# Dienelactone hydrolase domain-containing protein: a minibinder, change by change

Target, from a bacterium of the candidate phyla (possibly one domain of the full protein): MEIATESLTLTTADGRIPCHLAQPAAGGQYPAVIVVMEAFGLNGHIRAVAERIAREGYVTLAPDLYARFGSPVVSYDEIPKAIEYMKKLDDAKVMAEVGARIEHLEGWPEVRAARIGITGFCMGGAVAFKSAAHHTVDLKAVVAFYGGASLAGDSALLARIKAPVLALWGEKDELIPLDQVQRVEQTMRRLGKTYESKVYAGAGHGFFCDERGSAKLAKPNRRPPWTPGPADRWFSKYLK

Starting minibinder, 65 residues: SKEAFVKYLKFVKKINPKLLKDILKGVNGDIDFFDKDGNLSEELTKEHYDEIVKMFEMLGVDPVQ

Backbone model:
Amino acid sequence: MEIATESLTLTTADGRIPCHLAQPAAGGQYPAVIVVMEAFGLNGHIRAVAERIAREGYVTLAPDLYARFGSPVVSYDEIPKAIEYMKKLDDAKVMAEVGARIEHLEGWPEVRAARIGITGFCMGGAVAFKSAAHHTVDLKAVVAFYGGASLAGDSALLARIKAPVLALWGEKDELIPLDQVQRVEQTMRRLGKTYESKVYAGAGHGFFCDERGSAKLAKPNRRPPWTPGPADRWFSKYLK
Amino acid sequence: SKEAFVKYLKFVKKINPKLLKDILKGVNGDIDFFDKDGNLSEELTKEHYDEIVKMFEMLGVDPVQ
């Protein structure tokens, strides 16, 4: 469907936070999805992902988690610099920023109340996954891309999750061993959570991004599309 | 544990040594985390160790499980 996009600034307790907004151009009320960036900043890739999701009938909001650092965007070739910025993030402040975005979306007339989900990639995947344990009333679906396996050891945190979680992993991920993917799945199933996991054969870390070299290691198949796909079906099932 | 941490860093190094080097540089600059024998450097402080563990957790993995 046709979409409208806007760069806007939302005021929080932590300051003025730039966001990318994408939404259906047609009037009405839609479910919403928060799109959490990688360590490289709110770049063209993350904006394009937000827009692809919006074309499927969602209001999408991608916050700039690096706003207090001057909103840097770091090249995929400058990993040390991206890590330097990511190092400065505070977990409690990131969880509060997610909460503030939920509150903003809940107040918008174009957003269907109680139909807010979250997705994210790498760092943002871990943030999306963890947000399900912090914002248990408001978040209704989670899709985490190649992130959040670190949570397997925190059963008390995972026990708080109420939302259905879909986790998407690369078989050849250079950072996330498959045994950790299995451990988070085992923990979520033991806790009785609605949880699904998919491992993409041959895919490396960042396989959803065309601009990263690791995405091109997923041969012979190109990166999976959002539509049709497990992430699109997950949000359709639980938000629509 | 330190044993699990070393095992994890060797996993990353085997697959993509440049990625490991770049991540560690971003965390602590040019500090070498391995000695010549492939063991964890004795020059690493607890603060260095904790910063690296936190960084990998933020990237979505538990390096010390």
């Amino acid at each position: 469907m046709e979409i409208a996009t806007e760069s806007l600034t939302l005021t929080t307790a932590d300051g003025r936070i730039p966001c990318h907004l994408a939404q259906p151009a047609a009037g009405g009320q839609y479910p919403a999805v928060i799109v959490v960036m990688e360590a490289f900043g709110l770049n063209g890739h993350i904006r394009a992902v937000a827009e692809r999701i919006a074309r499927e009938g969602y209001v999408t909001l991608a916050p700039d988690l690096y706003a207090r650092f001057g909103s840097p965007v770091v090249s995929y070739d400058e990993i040390p610099k991206a890590i330097e910025y990511m190092k400065k993030l505070d977990d409690a402040k990131v969880m509060a920023e997610v909460g503030a975005r939920i509150e903003h979306l809940e107040g918008w007339p174009e957003v269907r109340a109680a139909r807010i989900g979250i997705t994210g990639f790498c760092m943002g995947g871990a943030v999306a996954f963890k947000s399900a344990a912090h914002h248990t009333v408001d978040l209704k679906a989670v899709v985490a891309f190649y992130g959040g396996a670190s949570l397997a050891g925190d059963s008390a945190l995972l026990a708080r999750i109420k939302a259905p979680v879909l986790a998407l992993w690369g078989e050849k991920d250079e950072l996330i061993p498959l045994d950790q993917v299995q451990r988070v799945e085992q923990t979520m199933r033991r806790l009785g959570k609605t949880y699904e996991s998919k491992v993409y054969a041959g895919a490396g870390h960042g396989f959803f991004c065309d601009e990263r070299g690791s995405a091109k290691l997923a041969k012979p198949n190109r990166r999976p599309p959002w539509t049709p796909g497990p992430a699109d079906r997950w949000f359709s099932k639980y938000l629509k | 544990s330190k044993e699990a941490f070393v095992k994890y860093l060797k996993f990353v190094k085997k697959i993509n040594p440049k990625l490991l080097k770049d991540i560690l540089k971003g965390v602590n600059g040019d500090i070498d985390f391995f000695d010549k024998d492939g063991n964890l450097s004795e020059e690493l402080t607890k603060e260095h160790y904790d910063e690296i563990v936190k960084m990998f957790e933020m990237l979505g993995v538990d390096p010390v499980q």

The structures and binding effects described here were all computed; none was measured.

## 1. Y8A, K54R and L59V

The first candidate changed three binder residues. Tyr8, on helix 1, used its side chain to hydrogen-bond to the backbone of the target's Leu175, and also lay against Leu175 and Pro177. On helix 3, Lys54 made only slight contact with the target's Lys87 and Leu89, while Leu59 sat against Met86.

The trio was predicted to destabilize the complex strongly, so the starting design remained the best design so far. Ala8 had no lasting contact with the target. Arg54 gained a side-chain hydrogen bond to the backbone of Lys87 and Leu89, and Val59 touched Met86 and Cys122. The likeliest reason is the loss of the tyrosine's ring and hydroxyl, though the three changes were not separated.

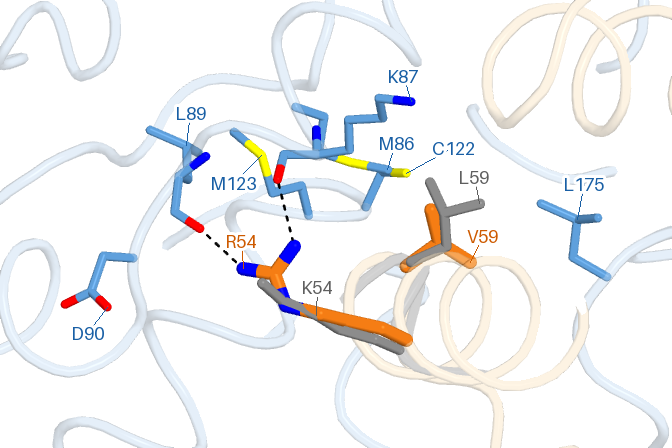
Close-up of L59V and K54R, with the old side chains in gray, the new ones in orange and target residues including Met86, Lys87 and Leu89 in blue. Here and below, any dashes link polar atoms that lie close in one sampled model; the description keeps to bonds found in a majority of the models.

## 2. L19E and L59K

Both changes replaced a leucine with a charged residue. Leu19, on helix 2, rested on the target's Leu175, and Leu59 on Met86.

Computed binding went down sharply, and neither change was kept. The model no longer placed the binder reliably, so there are no new contacts to read. Putting charge where two leucines had met nonpolar side chains probably cost the interface its grip.

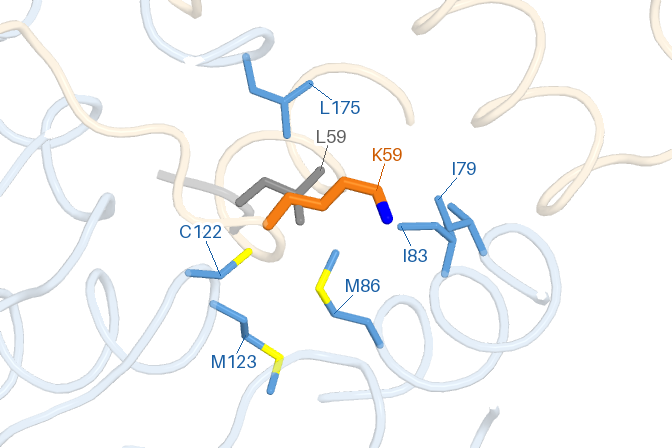
Close-up of L59K, laid onto the earlier design's pose, near the target's Met86, Cys122 and Leu175.

## 3. K25R, G60F and D62E

Lys25, on helix 2, lay against the target's Pro80. Gly60, in the loop after helix 3, shared backbone-to-backbone hydrogen bonds with Ala149 and Ser150. Close by, the backbone of Asp62 bonded to Gln180.

This candidate was predicted to destabilize the complex, and the best design so far stood. Arg25 still met Pro80, and Glu62 kept the bond to Gln180 while touching Ser150 and Gly153. Phe60 reached Cys122, Leu175 and His205, but the glycine's backbone bonds were gone. A large ring where there had been no side chain may have pushed the loop out of place.

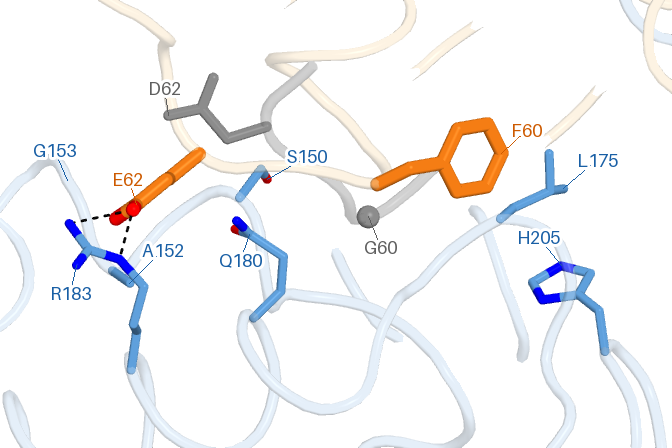
Close-up of G60F and D62E, with the target's Leu175, Gln180 and His205 among the residues drawn.

## 4. D22M and D62Q

Asp22, on helix 2, touched the target's Ile79 and Pro80. Asp62 again contributed its backbone hydrogen bond to Gln180. Each change removed a negative charge.

The pair was predicted to destabilize the complex by a wide margin and was dropped. Yet Met22 met the same two residues, and Gln62 kept its backbone bond and added contact with Ser150. The visible loss was at Glu57, which no longer bonded to or touched Ser150. That alone hardly explains so large a drop.

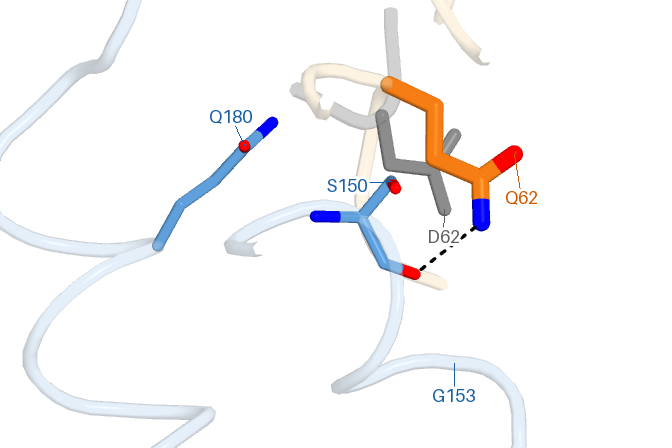
Close-up of D62Q beside the target's Ser150, Gly153 and Gln180.

## 5. E57A and L59R

Glu57, near the end of helix 3, hydrogen-bonded through its backbone to the target's Ser150 and lay against it. Two positions on, Leu59 sat on Met86.

Computed binding fell heavily, leaving the best design so far unchanged. The binder had no dependable placement, so nothing can be said about new contacts. As with lysine in the second candidate, a charged side chain at 59 is a poor match for a nonpolar neighbor, which may be the reason, but E57A could have contributed.

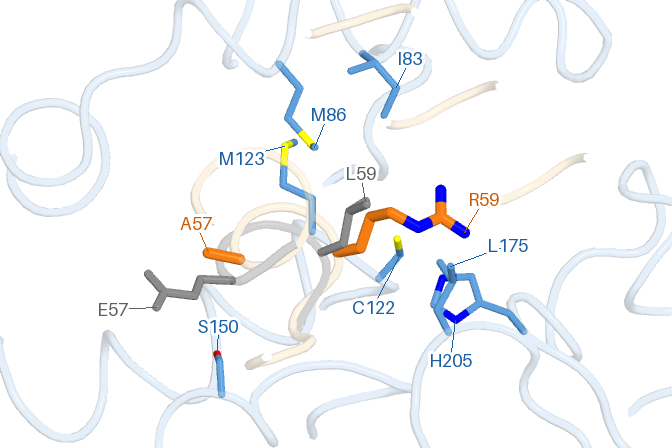
Close-up of L59R and E57A, laid onto the earlier design's pose, near the target's Met86, Cys122 and Ser150.

## 6. I15K, I23L and E57R

Ile15, at the end of helix 1, touched the target's Glu174. Ile23, on helix 2, lay between Ile83 and Leu175. Glu57 held Ser150 through its backbone, as before.

Together these changes were predicted to stabilize the complex, and all three were carried forward into a new best design so far. Lys15 still met Glu174, Leu23 touched Ile79 and Ile83, and Arg57 kept both the backbone bond and the contact with Ser150. Bringing a positive lysine near a negative glutamate may have helped, but the gain cannot be assigned to any one change.

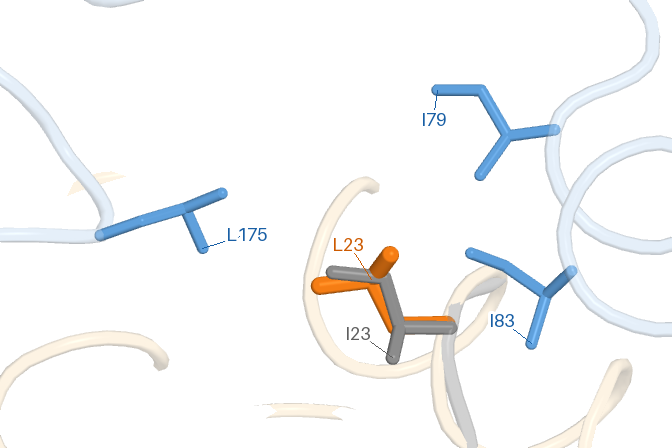
Close-up of I23L among the target's Ile79, Ile83 and Leu175.

## 7. I31V and K46D

Ile31, in a loop, and Lys46, on helix 3, both lay away from the target. One change trimmed a nonpolar side chain; the other reversed a charge.

Computed binding stayed about level, and the candidate was not adopted. Neither new residue met the target, which fits the flat result. The only shift was at Val61, which now touched Leu175.

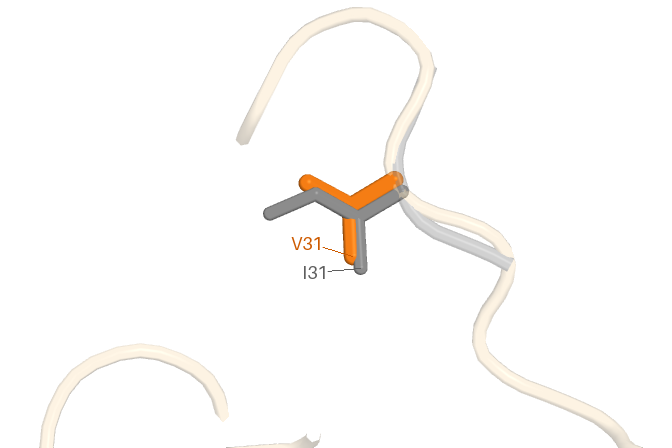
Close-up of I31V, with no target residue near enough to be drawn.

## 8. F11M and E43D

Phe11, on helix 1, rested on the target's Pro177. Glu43, on helix 3, had no lasting contact.

The complex was predicted to be about as stable as before, so the best design so far was retained. Met11 still covered Pro177, and Asp43 stayed clear of the target. Elsewhere, Asn16 gained a hydrogen bond to Glu174, while Gln65 lost its bond to Gln180. One nonpolar side chain replacing another against a proline is a mild change, which probably explains the small effect.

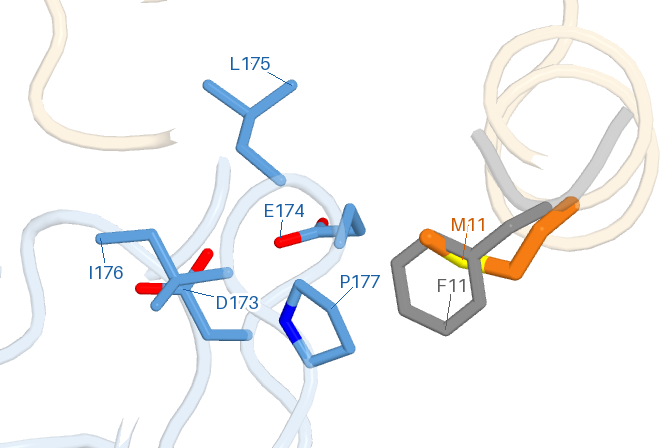
Close-up of F11M near the target's Glu174, Leu175 and Pro177.

## 9. R57N, L59W and D62E

Arg57 held Ser150 through its backbone, Leu59 lay against the target's Ile83 and Met86, and the backbone of Asp62 bonded to Gln180.

This combination was predicted to destabilize the complex, and none of it was kept. Trp59 made more contacts than leucine had: it touched Ile83, Met86, Cys122 and Leu175 and hydrogen-bonded to His205. Asn57 and Glu62, however, met the target only lightly, and both backbone bonds were lost. Those losses may have outweighed what the large aromatic ring gained.

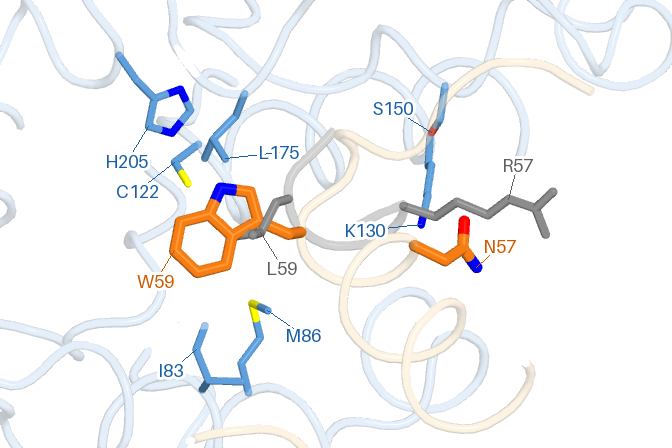
Close-up of L59W and R57N, with the target's Met86, Ser150 and His205 among the residues drawn.

## 10. G26L, K54Y and F56M

Gly26, on helix 2, passed close to the target's Pro80, Ile83, Glu84 and Lys87 with little real contact. Lys54 grazed Lys87 and Leu89, and Phe56 grazed Leu175.

Computed binding went down, and the earlier design was kept. Leu26 now lay against Glu84, Tyr54 only skimmed Leu89, and Met56 had no lasting contact. Glu51 formed a salt bridge with Lys87, but Val27 lost its backbone hydrogen bond to that same lysine. Leucine's added bulk in a tight spot may have shifted the helix.

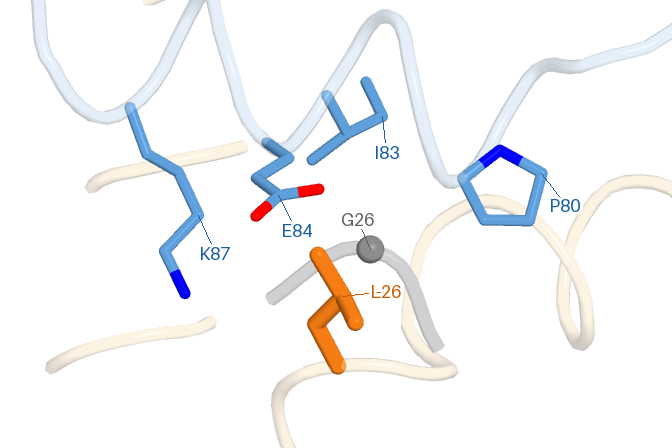
Close-up of G26L near the target's Pro80, Ile83, Glu84 and Lys87.

## 11. F33Y and S41N

Phe33 and Ser41 both sat in loops with no lasting contact with the target. The first change added a hydroxyl to an aromatic ring, and the second swapped one small polar residue for a larger one.

The pair was predicted to stabilize the complex and was carried forward, giving a new best design so far. Tyr33 and Asn41 still did not touch the target. Met58 moved from Leu89 to Lys87, Asp62 gained contact with Ser150, and Gln65 let go of Gln180. These mixed shifts do not explain the gain.

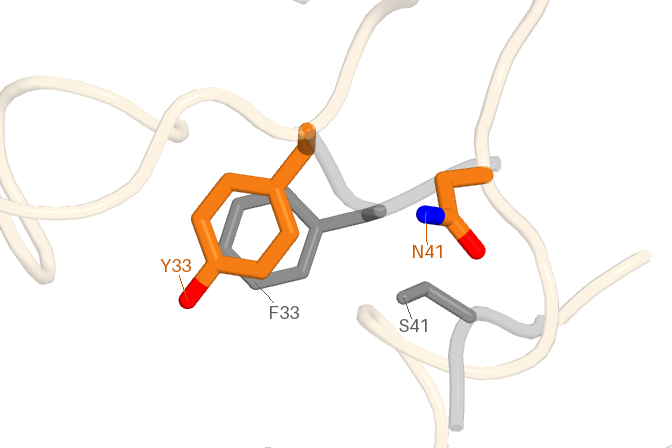
Close-up of F33Y and S41N, with no target residue near enough to be drawn.

## 12. F11R and K25E

Phe11 lay on the target's Pro177, and Lys25 on Pro80. One change put a positive charge in place of a ring; the other turned a positive charge negative.

Predicted stability barely moved, and neither change was taken up. Arg11 still touched Pro177 and added a side-chain hydrogen bond to the backbone of Glu174. Glu25 kept its contact with Pro80. Proline carries no charge, which may be why the charge of its neighbor mattered little.

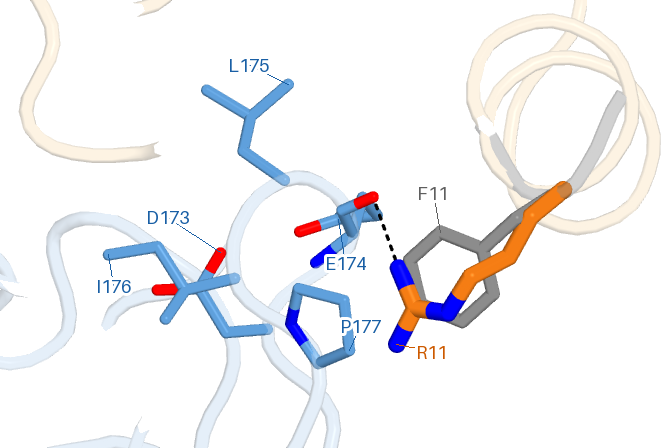
Close-up of F11R near the target's Glu174, Leu175 and Pro177.

## 13. V27F and L59A

Val27, on helix 2, hydrogen-bonded through its backbone to the target's Lys87. Leu59 touched Ile83 and Met86.

The candidate was predicted to destabilize the complex, and the best design so far held its place. Phe27 kept the backbone bond, whereas Ala59 reached only Met86. The shorter side chain probably left part of the nonpolar surface uncovered, though V27F may have played a part.

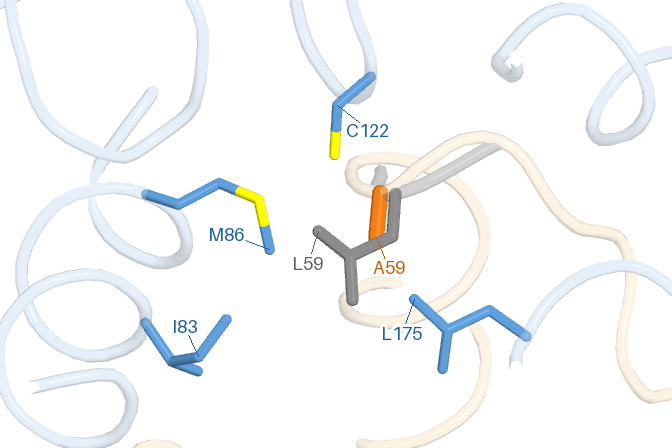
Close-up of L59A near the target's Ile83, Met86, Cys122 and Leu175.

## 14. L23K, K54V and F56Q

Leu23 lay against the target's Ile79 and Ile83. Lys54 made slight contact with Lys87, and Phe56 with Leu175.

Computed binding dropped steeply, and the three changes were discarded. The binder's position could not be predicted with confidence, so its contacts are unknown. A charged lysine facing two isoleucines is the most plausible cause.

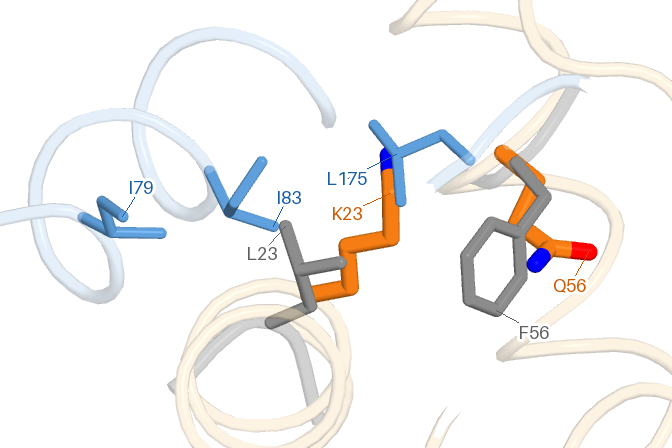
Close-up of L23K and F56Q, laid onto the earlier design's pose, near the target's Ile79, Ile83 and Leu175.

## 15. D22T, L23Y and F56L

Asp22 touched the target's Ile79 and Pro80, Leu23 met Ile79 and Ile83, and Phe56 brushed Leu175.

This set was predicted to destabilize the complex and went no further. Thr22 kept both of its contacts, and Tyr23 kept its own and added Leu175. Leu56 lost the slight touch on Leu175, and Val12 also came away from that residue. The contacts give no clear reason for the decline.

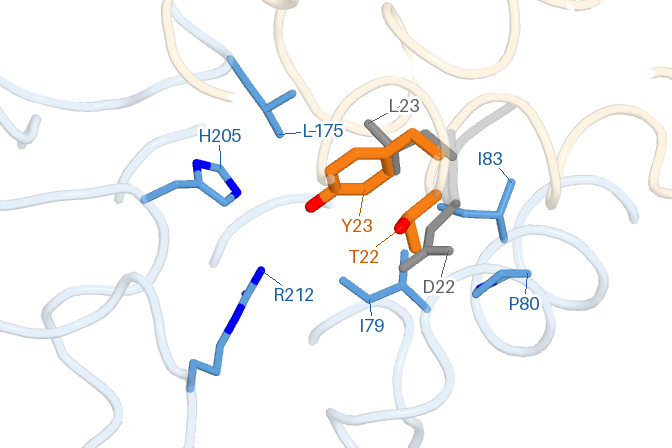
Close-up of L23Y and D22T near the target's Ile79, Pro80, Ile83 and Leu175.

## 16. K25E and V64T

Lys25 lay on the target's Pro80, while Val64, in the closing loop, had no lasting contact.

Computed binding was essentially unchanged, and the best design so far was left as it was. Glu25 still met Pro80, and Thr64 stayed clear of the target. The result agrees with the earlier candidate that carried K25E.

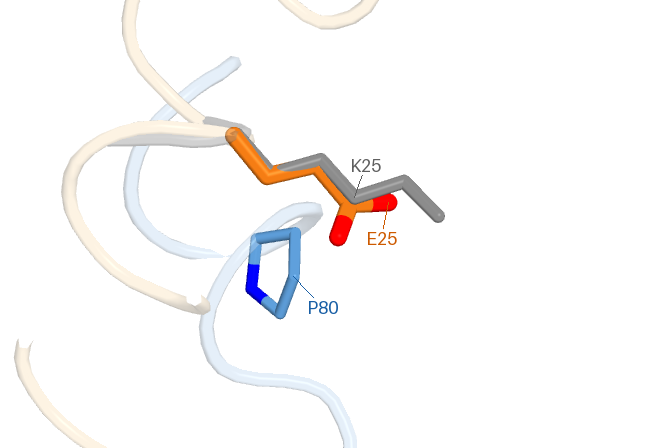
Close-up of K25E beside the target's Pro80.

## The final design

The best design overall carries I15K, I23L, E57R, F33Y and S41N, and its complex is predicted to be far more stable than the starting one: SKEAFVKYLKFVKKKNPKLLKDLLKGVNGDIDYFDKDGNLNEELTKEHYDEIVKMFRMLGVDPVQ

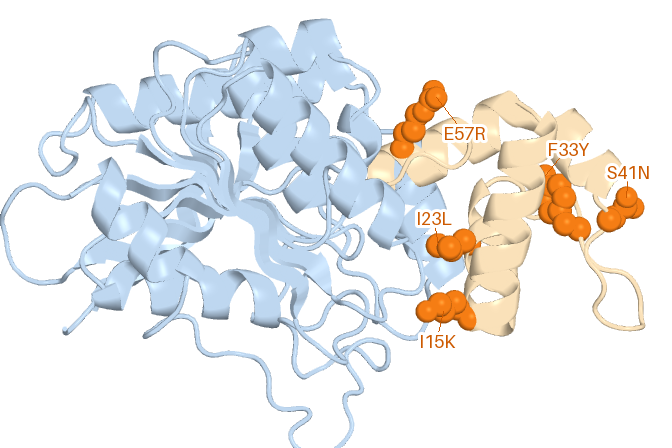
The whole final complex, with the target in pale blue, the binder in pale orange and the side chains that differ from the start as orange spheres.

## What this target wants from a binder

The predictions favor a nonpolar core. Leu23 against the target's Ile79 and Ile83, and Leu59 against Ile83 and Met86, are best kept as leucines. Lysine at 23, and lysine or arginine at 59, came with large predicted losses. Valine, alanine and tryptophan at 59 and tyrosine at 23 also appeared only in weaker candidates, always alongside other changes.

Tyr8 is worth keeping for its contacts with Leu175 and Pro177, although its removal was never tested alone. At 15, a lysine near Glu174 is a reasonable choice from a successful group.

The end of helix 3 and the loop after it hold the target largely through backbone hydrogen bonds: residue 57 to Ser150, Gly60 to the stretch around Ala149, and Asp62 to Gln180. The predictions favor arginine at 57, no side chain at 60 and aspartate at 62, with the caution that each alternative was tried in company.

Positions 11 and 25, which face prolines, look tolerant: methionine or arginine at 11 and glutamate at 25 changed little. Residues away from the target usually mattered little too, but F33Y with S41N shows that they can shift a prediction for reasons the contacts do not reveal.